Side-chain substitutions in a nanobody against desulfoferrodoxin

The target was desulfoferrodoxin from Erysipelotrichia, a member of a family of non-heme iron proteins that reduce superoxide.

The target sequence, possibly a single domain, was: MRFYKCDICGNFVAMVEDSGVNPFCCGQKMTEVVANTQEEVATEKHIPVIEVKDNKAIITVGDVLHPMIKVHWIEWILLVTTEGNKRKVLSPNDAPVAEFALLPNEKVLSAYAYCNLHGLWKRDNN

The starting nanobody was: QVQLAETGGGLVQPGGARTLSCAASESDFEKYLMGWYRQAPGKPRELVAEIDSEGDSAYGDSLKGRFTISRDNAANTVNLQMNNLAPEDTALYYCNAIRKRGGKAYDYWGQGTQVTVSS

This is the structural model for those sequences.
């Protein structure tokens, strides 16, 4: 899944149907937001941890819990499965955790987390 | 760019206490999220504590209650009070400052100060 951000207005988009053409916003190409590009900052608190249990996917950010304060928090968690994708929006003071119900035979493929300071992070479920 | 200078490291006995201090070189200190990270040999760098200009703070797992972060915006300093120290707290402790400019966040780091808890 590819993500883009407008450097002018801050619109953030995910490609629902990806033709390979770069989207435009505010008269210019949007900037692709690539996961796992700031690994020196602290990967243990950013890379999502995937647990599948009792027909649920539990996504925790990360091995060490990420801060959830007004100026520094995980804005959302997105799950990619064999059935599509699911997203939970988080606020400061929430736990950096999301639970998603799974259908029978639905398999988790990856999880994303977005830090308002340190960008996009992902874990692939191999 | 902000420059950060840590002080207060050294050798301490188990159960002891220590306060780390970080001085920042810039006059607009209030625009920074300030923090402490630590790195033990062979381990990744981990968050210890951070504090915004309004005093809202966050701590690494299981450190709240033993460690307390505070800041003095008039003095351009951030402090970490560490209590009941144990050998697992032995690490190089880094001051960190984060500022958003043009929609992008920038991290700045000090050189670090060593805290060693004798076993």
């Amino acid at each position: 899944m590819r993500f883009y951000k407008c450097d002018i207005c801050g619109n953030f988009v995910a490609m629902v149907e990806d033709s390979g053409v770069n989207p435009f916003c505010c008269g210019q190409k949007m900037t692709e937001v690539v996961a796992n590009t700031q690994e020196e900052v602290a990967t243990e608190k950013h890379i999502p941890v995937i647990e599948v249990k009792d027909n649920k996917a539990i996504i925790t950010v990360g091995d060490v819990l990420h801060p959830m304060i007004k100026v520094h928090w995980i804005e959302w968690i997105l799950l990619v499965t064999t059935e599509g994708n699911k997203r939970k929006v988080l606020s400061p003071n929430d736990a950096p955790v999301a639970e998603f119900a799974l259908l029978p035979n639905e398999k988790v493929l990856s999880a994303y987390a977005y830090c308002n300071l340190h960008g996009l992070w992902k874990r692939d479920n191999n | 760019q902000v420059q950060l200078a840590e002080t207060g490291g050294g050798l301490v006995q188990p159960g002891g206490a220590r306060t780390l201090s970080c001085a920042a070189s810039e006059s607009d200190f209030e625009k920074y999220l300030m923090g402490w990270y630590r790195q033990a040999p062979g381990k990744p760098r981990e968050l210890v504590a951070e504090i915004d200009s309004e005093g809202d703070s966050a701590y690494g797992d299981s450190l709240k209650g033993r460690f307390t972060i505070s800041r003095d915006n008039a003095a351009n300093t951030v402090n970490l009070q560490m209590n009941n120290l144990a050998p697992e707290d032995t690490a190089l402790y880094y001051c960190n400052a984060i500022r958003k400019r043009g929609g992008k966040a920038y991290d700045y780091w000090g050189q670090g100060t060593q805290v060693t808890v004798s076993s």

The site consisted mostly of loops, notably the target's Pro67 to His72 stretch and the segment around its Leu117. The nanobody faced the former with CDR1, CDR2 and framework residues, and the latter with CDR3. Numbering is sequential along each chain, not by an antibody scheme. All structures and effects on binding were computed, and none was measured. Each round introduced substitutions into the best nanobody so far, termed the template, and was judged against it.

Round 1 combined Ser53Gly in CDR2 with Gly103Val and Ala105Val in CDR3. Ser53 had no stable contact, Gly103 grazed target Lys5, and Ala105 rested on target Leu117. The variant outperformed the starting design in silico and became the template. Gly53 remained uninvolved, Val103 reached target Asp7, and Val105 stayed on Leu117. The binder's Ile98 and Trp109 gained packing on target His118 and Val41, respectively. Added nonpolar contact may have outweighed the loss of the binder's Asp107 hydrogen bond to His118 and the shift of its Lys100 from Leu117 toward the like-charged Lys5.

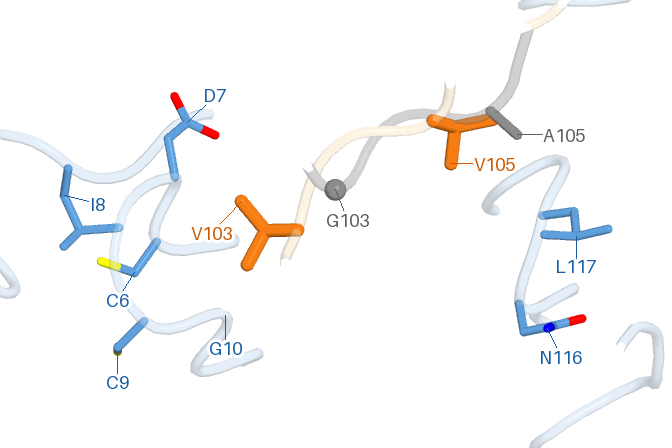
Gly103Val and Ala105Val near target Asp7 and Leu117, with old side chains gray, new ones orange and target residues blue. Dashes in these pictures mark polar contacts in a single prediction; the text follows the consensus of the predictions, so the two can differ.

Round 2 introduced Glu50Gly, Asp56Ser, Ala58Val and Ile98Thr. In CDR2, Glu50 hydrogen-bonded to target His72 and packed against Pro67, which Ala58 also touched, while Asp56 lay on target Ile69. In CDR3, Ile98 covered target Leu117 and His118. The set was predicted to diminish binding sharply, and no reliable complex emerged. Glycine cannot supply the glutamate's hydrogen bond, and threonine offers less nonpolar surface than isoleucine, so either loss could have contributed.

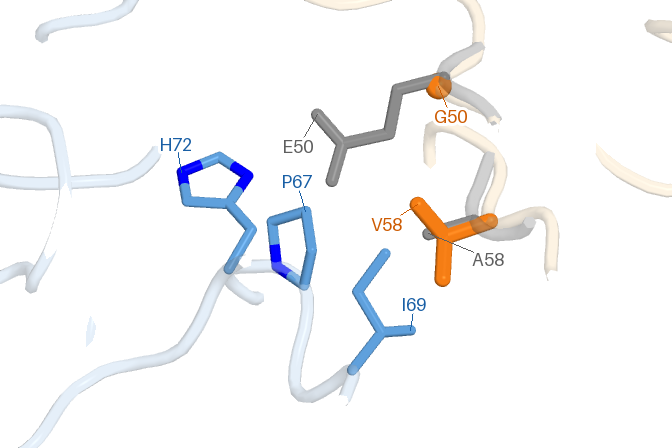
Glu50Gly and Ala58Val overlaid on the template pose, beside target Pro67, Ile69 and His72.

Round 3 paired Ser57Thr with Gly102Arg. Ser57 brushed target Ile69, and Gly102 had no lasting contact. The modelled interface improved, and both substitutions were kept. Thr57 remained peripheral, but Arg102 hydrogen-bonded to the backbone of target Ile8, and the binder's Val103 added packing on target Gly10. Arginine's long side chain and multiple donors suit an exposed backbone, making it the likelier, though untested, source of the gain.

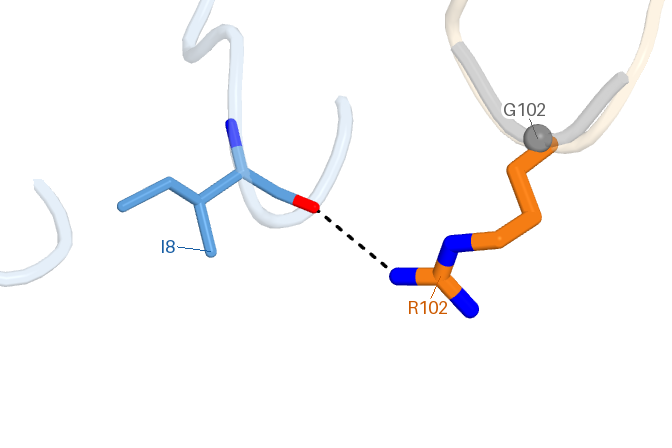
Gly102Arg beside target Ile8.

In round 4, Glu50Ile, Asp52Arg, Ile98Arg and Val103Phe replaced residues touching target His72, Val71, Leu117 and Gly10, respectively. The variant underperformed severely in silico and could not be placed with confidence. It had probably suffered from exchanging a hydrogen-bonding group for a hydrocarbon while bringing bulky charges to nonpolar contacts.

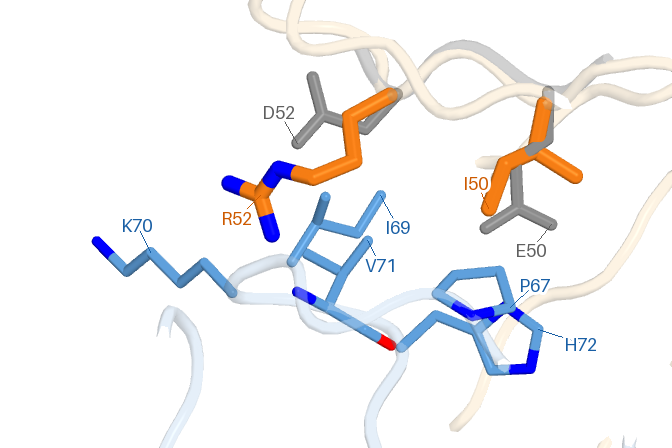
Glu50Ile and Asp52Arg overlaid on the template pose, near target Pro67, Val71 and His72.

Round 5 altered CDR3 with Ile98Val, Lys100Phe and Val103Asp. Ile98 packed on target Leu117 and His118, Lys100 skimmed target Glu75, Asn116 and Leu117, and Val103 lay on target Asp7 and Gly10. These substitutions were expected to reduce affinity greatly. The binding geometry became uncertain, but repulsion between the new aspartate and Asp7 was one plausible cause.

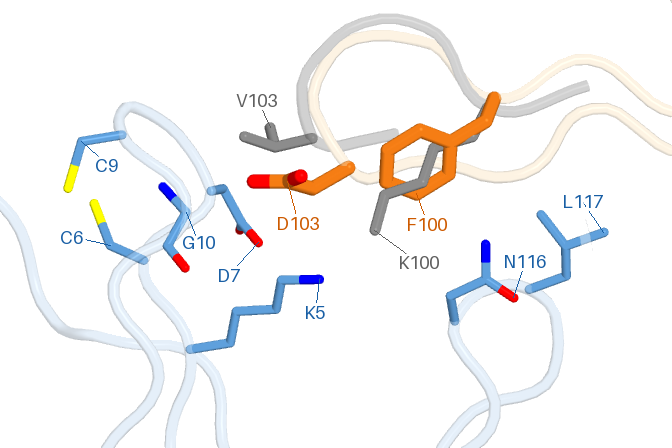
Val103Asp and Lys100Phe with target Asp7, Gly10, Asn116 and Leu117.

Round 6 tested Asp56Tyr, Ile98Ser, Lys100Thr and Val105Gln. Asp56 contacted target Ile69, and the other three bordered target Leu117, Lys100 only lightly. The modelled interface deteriorated badly, leaving no dependable pose. Serine and glutamine would give the leucine a more polar environment, presumably a poor substitute for aliphatic packing.

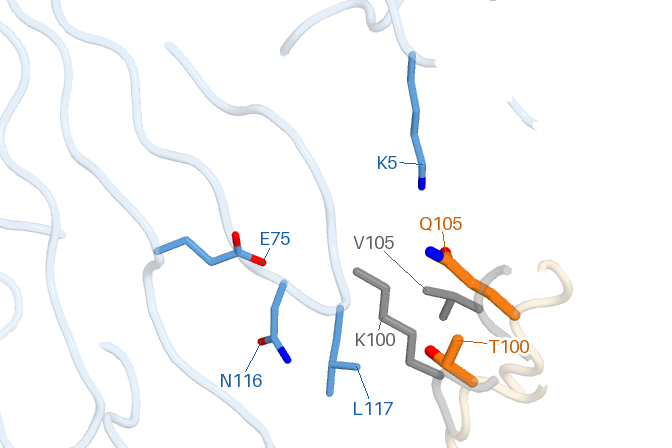
Val105Gln and Lys100Thr overlaid on the template pose, near target Glu75, Asn116 and Leu117.

Leu33Phe, Asp56Ser, Val103Ile and Asp107Ile made up round 7. Leu33, in CDR1, sat against target Val71 and His72, Asp56 against Ile69, and Val103 against Asp7 and Gly10, while Asp107 had no steady partner. Binding was predicted to diminish greatly. The model settled on no clear arrangement, so the cause was unresolved, although a rigid ring may fit poorly in the leucine's place.

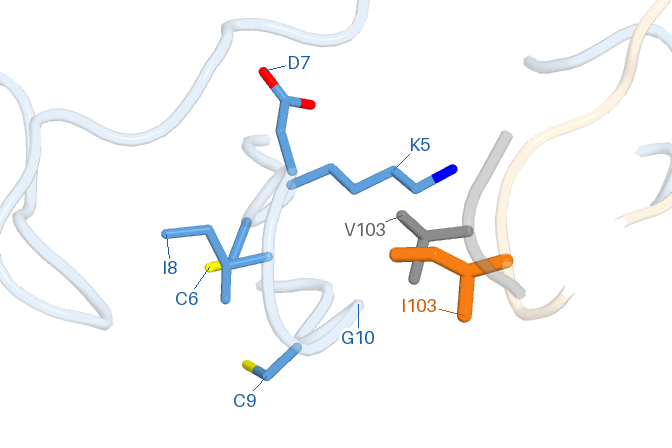
Val103Ile overlaid on the template pose, beside target Lys5 to Gly10.

Round 8 applied Leu33Lys and Asp52Glu to two residues that packed on target Val71, with Leu33 also meeting His72. The pair underperformed by a wide margin in silico and yielded no trustworthy complex. Lysine would bring a charge into a nonpolar contact, at a likely cost in desolvation, though the longer acid at 52 could also have interfered.

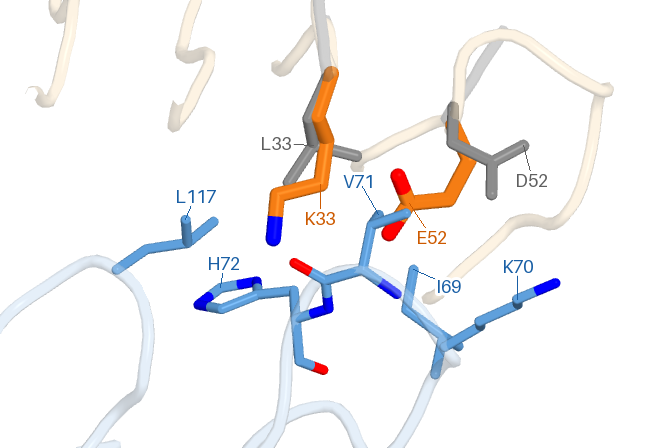
Leu33Lys and Asp52Glu overlaid on the template pose, near target Val71 and His72.

Round 9 comprised Glu50Tyr, Val103Ala and Val105Arg, at residues contacting target Pro67 and His72, Asp7 and Gly10, and Leu117, respectively. A steep reduction in affinity was expected, and the nanobody's placement was indeterminate. Tyrosine may have been too bulky to reproduce the bond to His72, while the other changes trimmed one nonpolar contact and added charge to another.

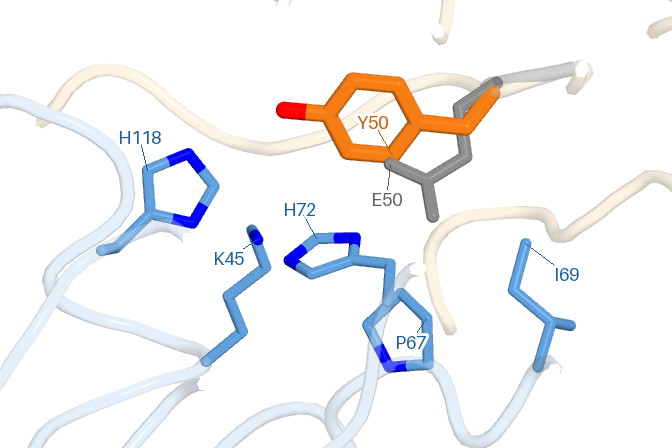
Glu50Tyr overlaid on the template pose, among target Lys45, Pro67, His72 and His118.

Round 10 brought together Asp56Val, Ala58Asp, Lys100His and Arg102Gly. The original residues met target Ile69, Pro67, the edge of Asn116 and the Ile8 backbone, in that order. The modelled interface deteriorated greatly, with no credible pose. Since earlier templates had tolerated Gly102, losing the arginine was probably not the whole explanation, and a carboxylate against Pro67 was another suspect.

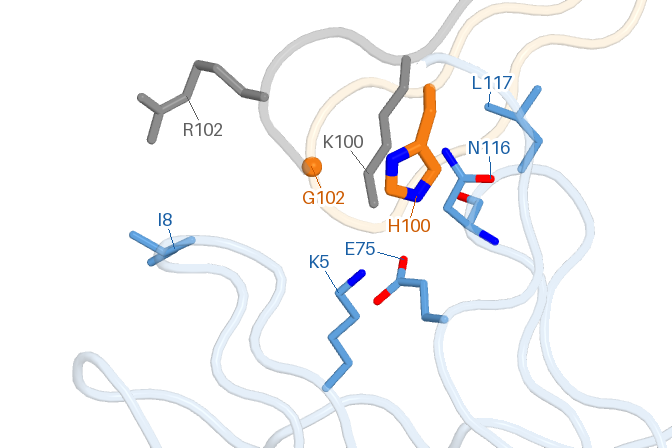
Lys100His and Arg102Gly with target Ile8, Glu75, Asn116 and Leu117.

In round 11, Leu33Trp, Glu50Ile, Val103Tyr and Val105Trp replaced side chains lying on target Val71, His72, Gly10 and Leu117, respectively. This combination was predicted to diminish binding substantially. The nanobody shifted, placing Trp33 on target Lys70 and Val71, Ile50 on Ile69, Tyr103 on Cys9 and Gly10, and Trp105 on Val71, Trp73, Asn116 and Leu117. The His72 hydrogen bond disappeared, as did backbone bonds from framework Arg45 to target Glu40 and Ala42. The large rings apparently gained contact at the expense of polar anchoring.

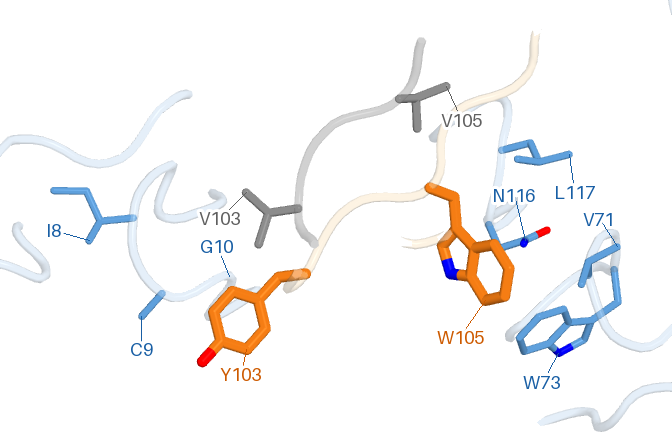
Val103Tyr and Val105Trp with target Cys9, Gly10, Val71, Trp73 and Leu117.

Round 12 examined Leu33Asn, Thr57Leu, Ala58Met and Val105Tyr. Leu33 packed on target Val71 and His72, Thr57 lightly on Ile69, Ala58 on Pro67 and Val105 on Leu117. In silico, the variant underperformed heavily and lacked a well-defined pose. Asparagine would weaken nonpolar packing, and methionine and tyrosine may have crowded spaces suited to smaller residues.

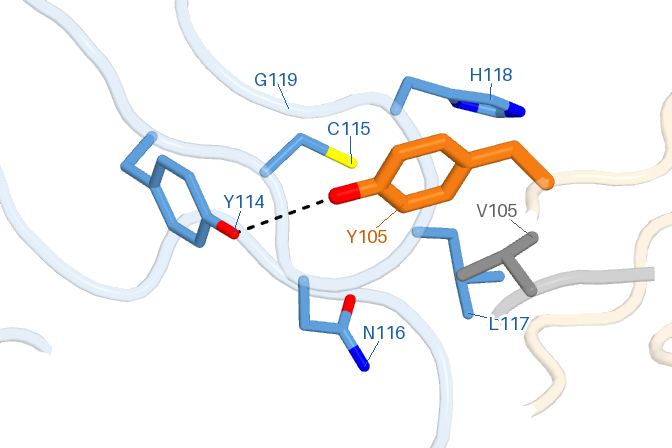
Val105Tyr beside target Tyr114 to Gly119.

Round 13 involved Ile98Phe, at the contact with target Leu117 and His118, and Val103Ile, at the contact with target Asp7 and Gly10. Affinity was expected to fall sharply. No convincing complex was obtained even though both positions stayed hydrophobic, suggesting that shape mattered at one or both.

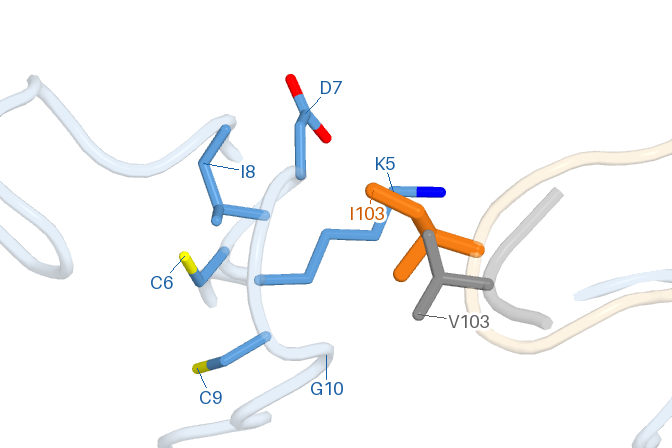
Val103Ile beside target Lys5 to Gly10.

Round 14 combined Leu33Phe, Asp52Ser, Ala58Pro and Ile98Val. Leu33 and Asp52 shared target Val71, Ala58 touched Pro67, and Ile98 lay on Leu117 and His118. The modelled interface deteriorated markedly and the binding mode was left in doubt. Proline may have distorted the CDR2 backbone, and the other changes could have loosened the fit.

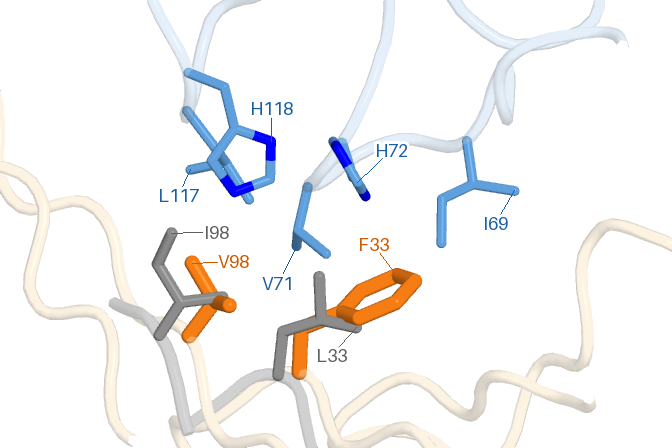
Leu33Phe and Ile98Val with target Val71, His72, Leu117 and His118.

Round 15 introduced Asp52Ala, Asp56Glu, Val103Leu and Asp107Glu. Asp52 packed on target Val71, Asp56 on Ile69, and Val103 on Asp7 and Gly10, while Asp107 remained unpaired. Together they were predicted to boost binding, and the variant became the template. Ala52 only grazed Val71, and Leu103 packed on target Ile8 and Gly10. Glu56 kept Ile69 and hydrogen-bonded to the target's Lys70 backbone, while Glu107 bonded to target His118. An extra methylene plausibly brought each carboxylate within reach of its partner. Framework Asp61 also gained a bond to the target's Leu65 backbone, although Arg45 lost its bond to target Glu40.

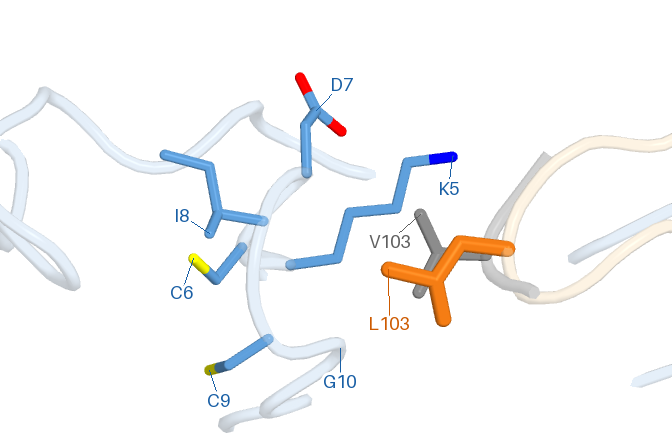
Val103Leu beside target Lys5 to Gly10.

Round 16 paired Glu56Asp with Lys100Leu. Glu56 engaged target Ile69 and Lys70, while Lys100 now bonded to the target's Asn116 backbone and packed on Leu117. The variant underperformed considerably in silico. Both replacements made only glancing contacts, and the binder's Arg102 and Leu103 lost hold of target Ile8. Aspartate seemed too short for the Lys70 bond, and leucine lacked a side-chain donor, which may have loosened CDR3.

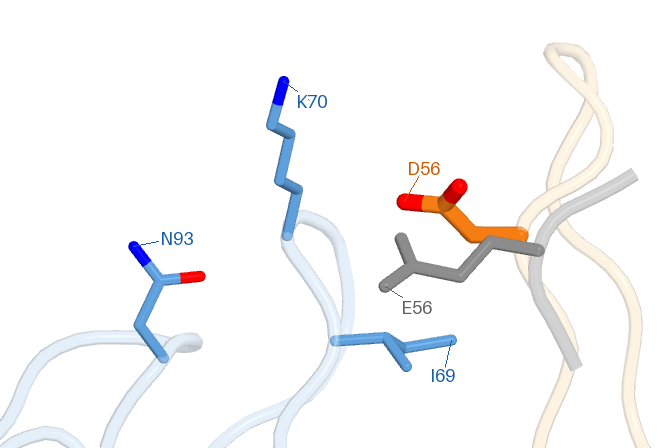
Glu56Asp with target Ile69, Lys70 and Asn93.

Round 17 applied Arg102Ala and Glu107Met to the residues bonded to the target's Ile8 backbone and His118. A large reduction in affinity was expected. Ala102 made no stable contact, and Met107 packed on target Val41. The binder's Tyr37 gained a bond to target Lys45, but its Arg45 and Lys100 lost theirs to target Ala42 and Asn116. The new contacts apparently could not compensate for the lost hydrogen bonds.

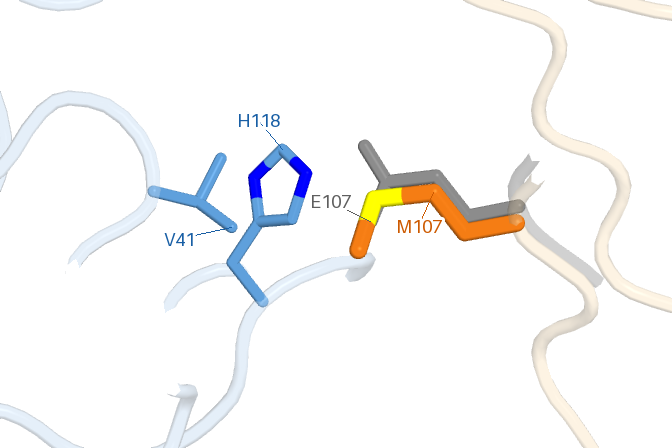
Glu107Met with target Val41 and His118.

The best design was the round 15 variant, which carried forward the substitutions of rounds 1 and 3. It far outperformed the starting nanobody in silico, with a confidently modelled interface.

Its sequence was: QVQLAETGGGLVQPGGARTLSCAASESDFEKYLMGWYRQAPGKPRELVAEIAGEGETAYGDSLKGRFTISRDNAANTVNLQMNNLAPEDTALYYCNAIRKRRLKVYEYWGQGTQVTVSS

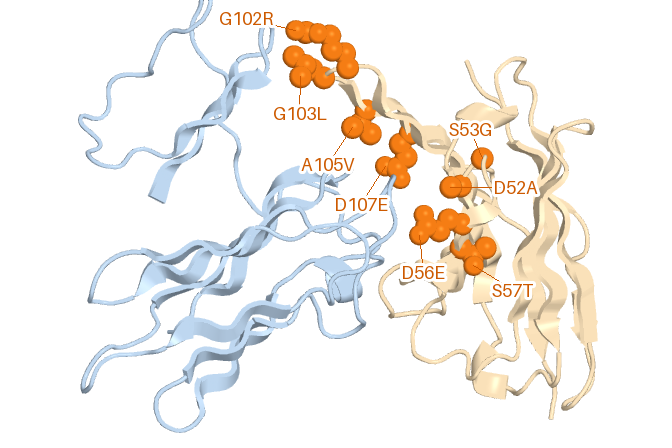
The final complex, with the target pale blue, the binder pale orange and side chains differing from the start as orange spheres.

Because substitutions were always combined, individual preferences remain inferences. The predictions favored aliphatic packing of moderate size: binder Leu33 on target Val71 and His72, a small Ala58 on Pro67, Ile98 and Val105 around Leu117, and Leu103 on Ile8 and Gly10. Around these contacts they favored long polar side chains, with binder Glu50 and Glu107 bonding to target His72 and His118, and Glu56, Lys100 and Arg102 reaching the target backbone at Lys70, Asn116 and Ile8. Framework Arg45, Leu47, Asp61 and Trp109 completed the interface.

The predictions disfavored variants that placed aromatic rings or charges at the aliphatic positions, or that shortened or removed the hydrogen-bonding side chains. Every variant altering Leu33, Glu50, Ala58, Ile98 or Lys100 fared far worse, so these are best retained. The modelled gains came from modest enlargements at contacting positions and from side chains long enough to reach a nearby polar partner.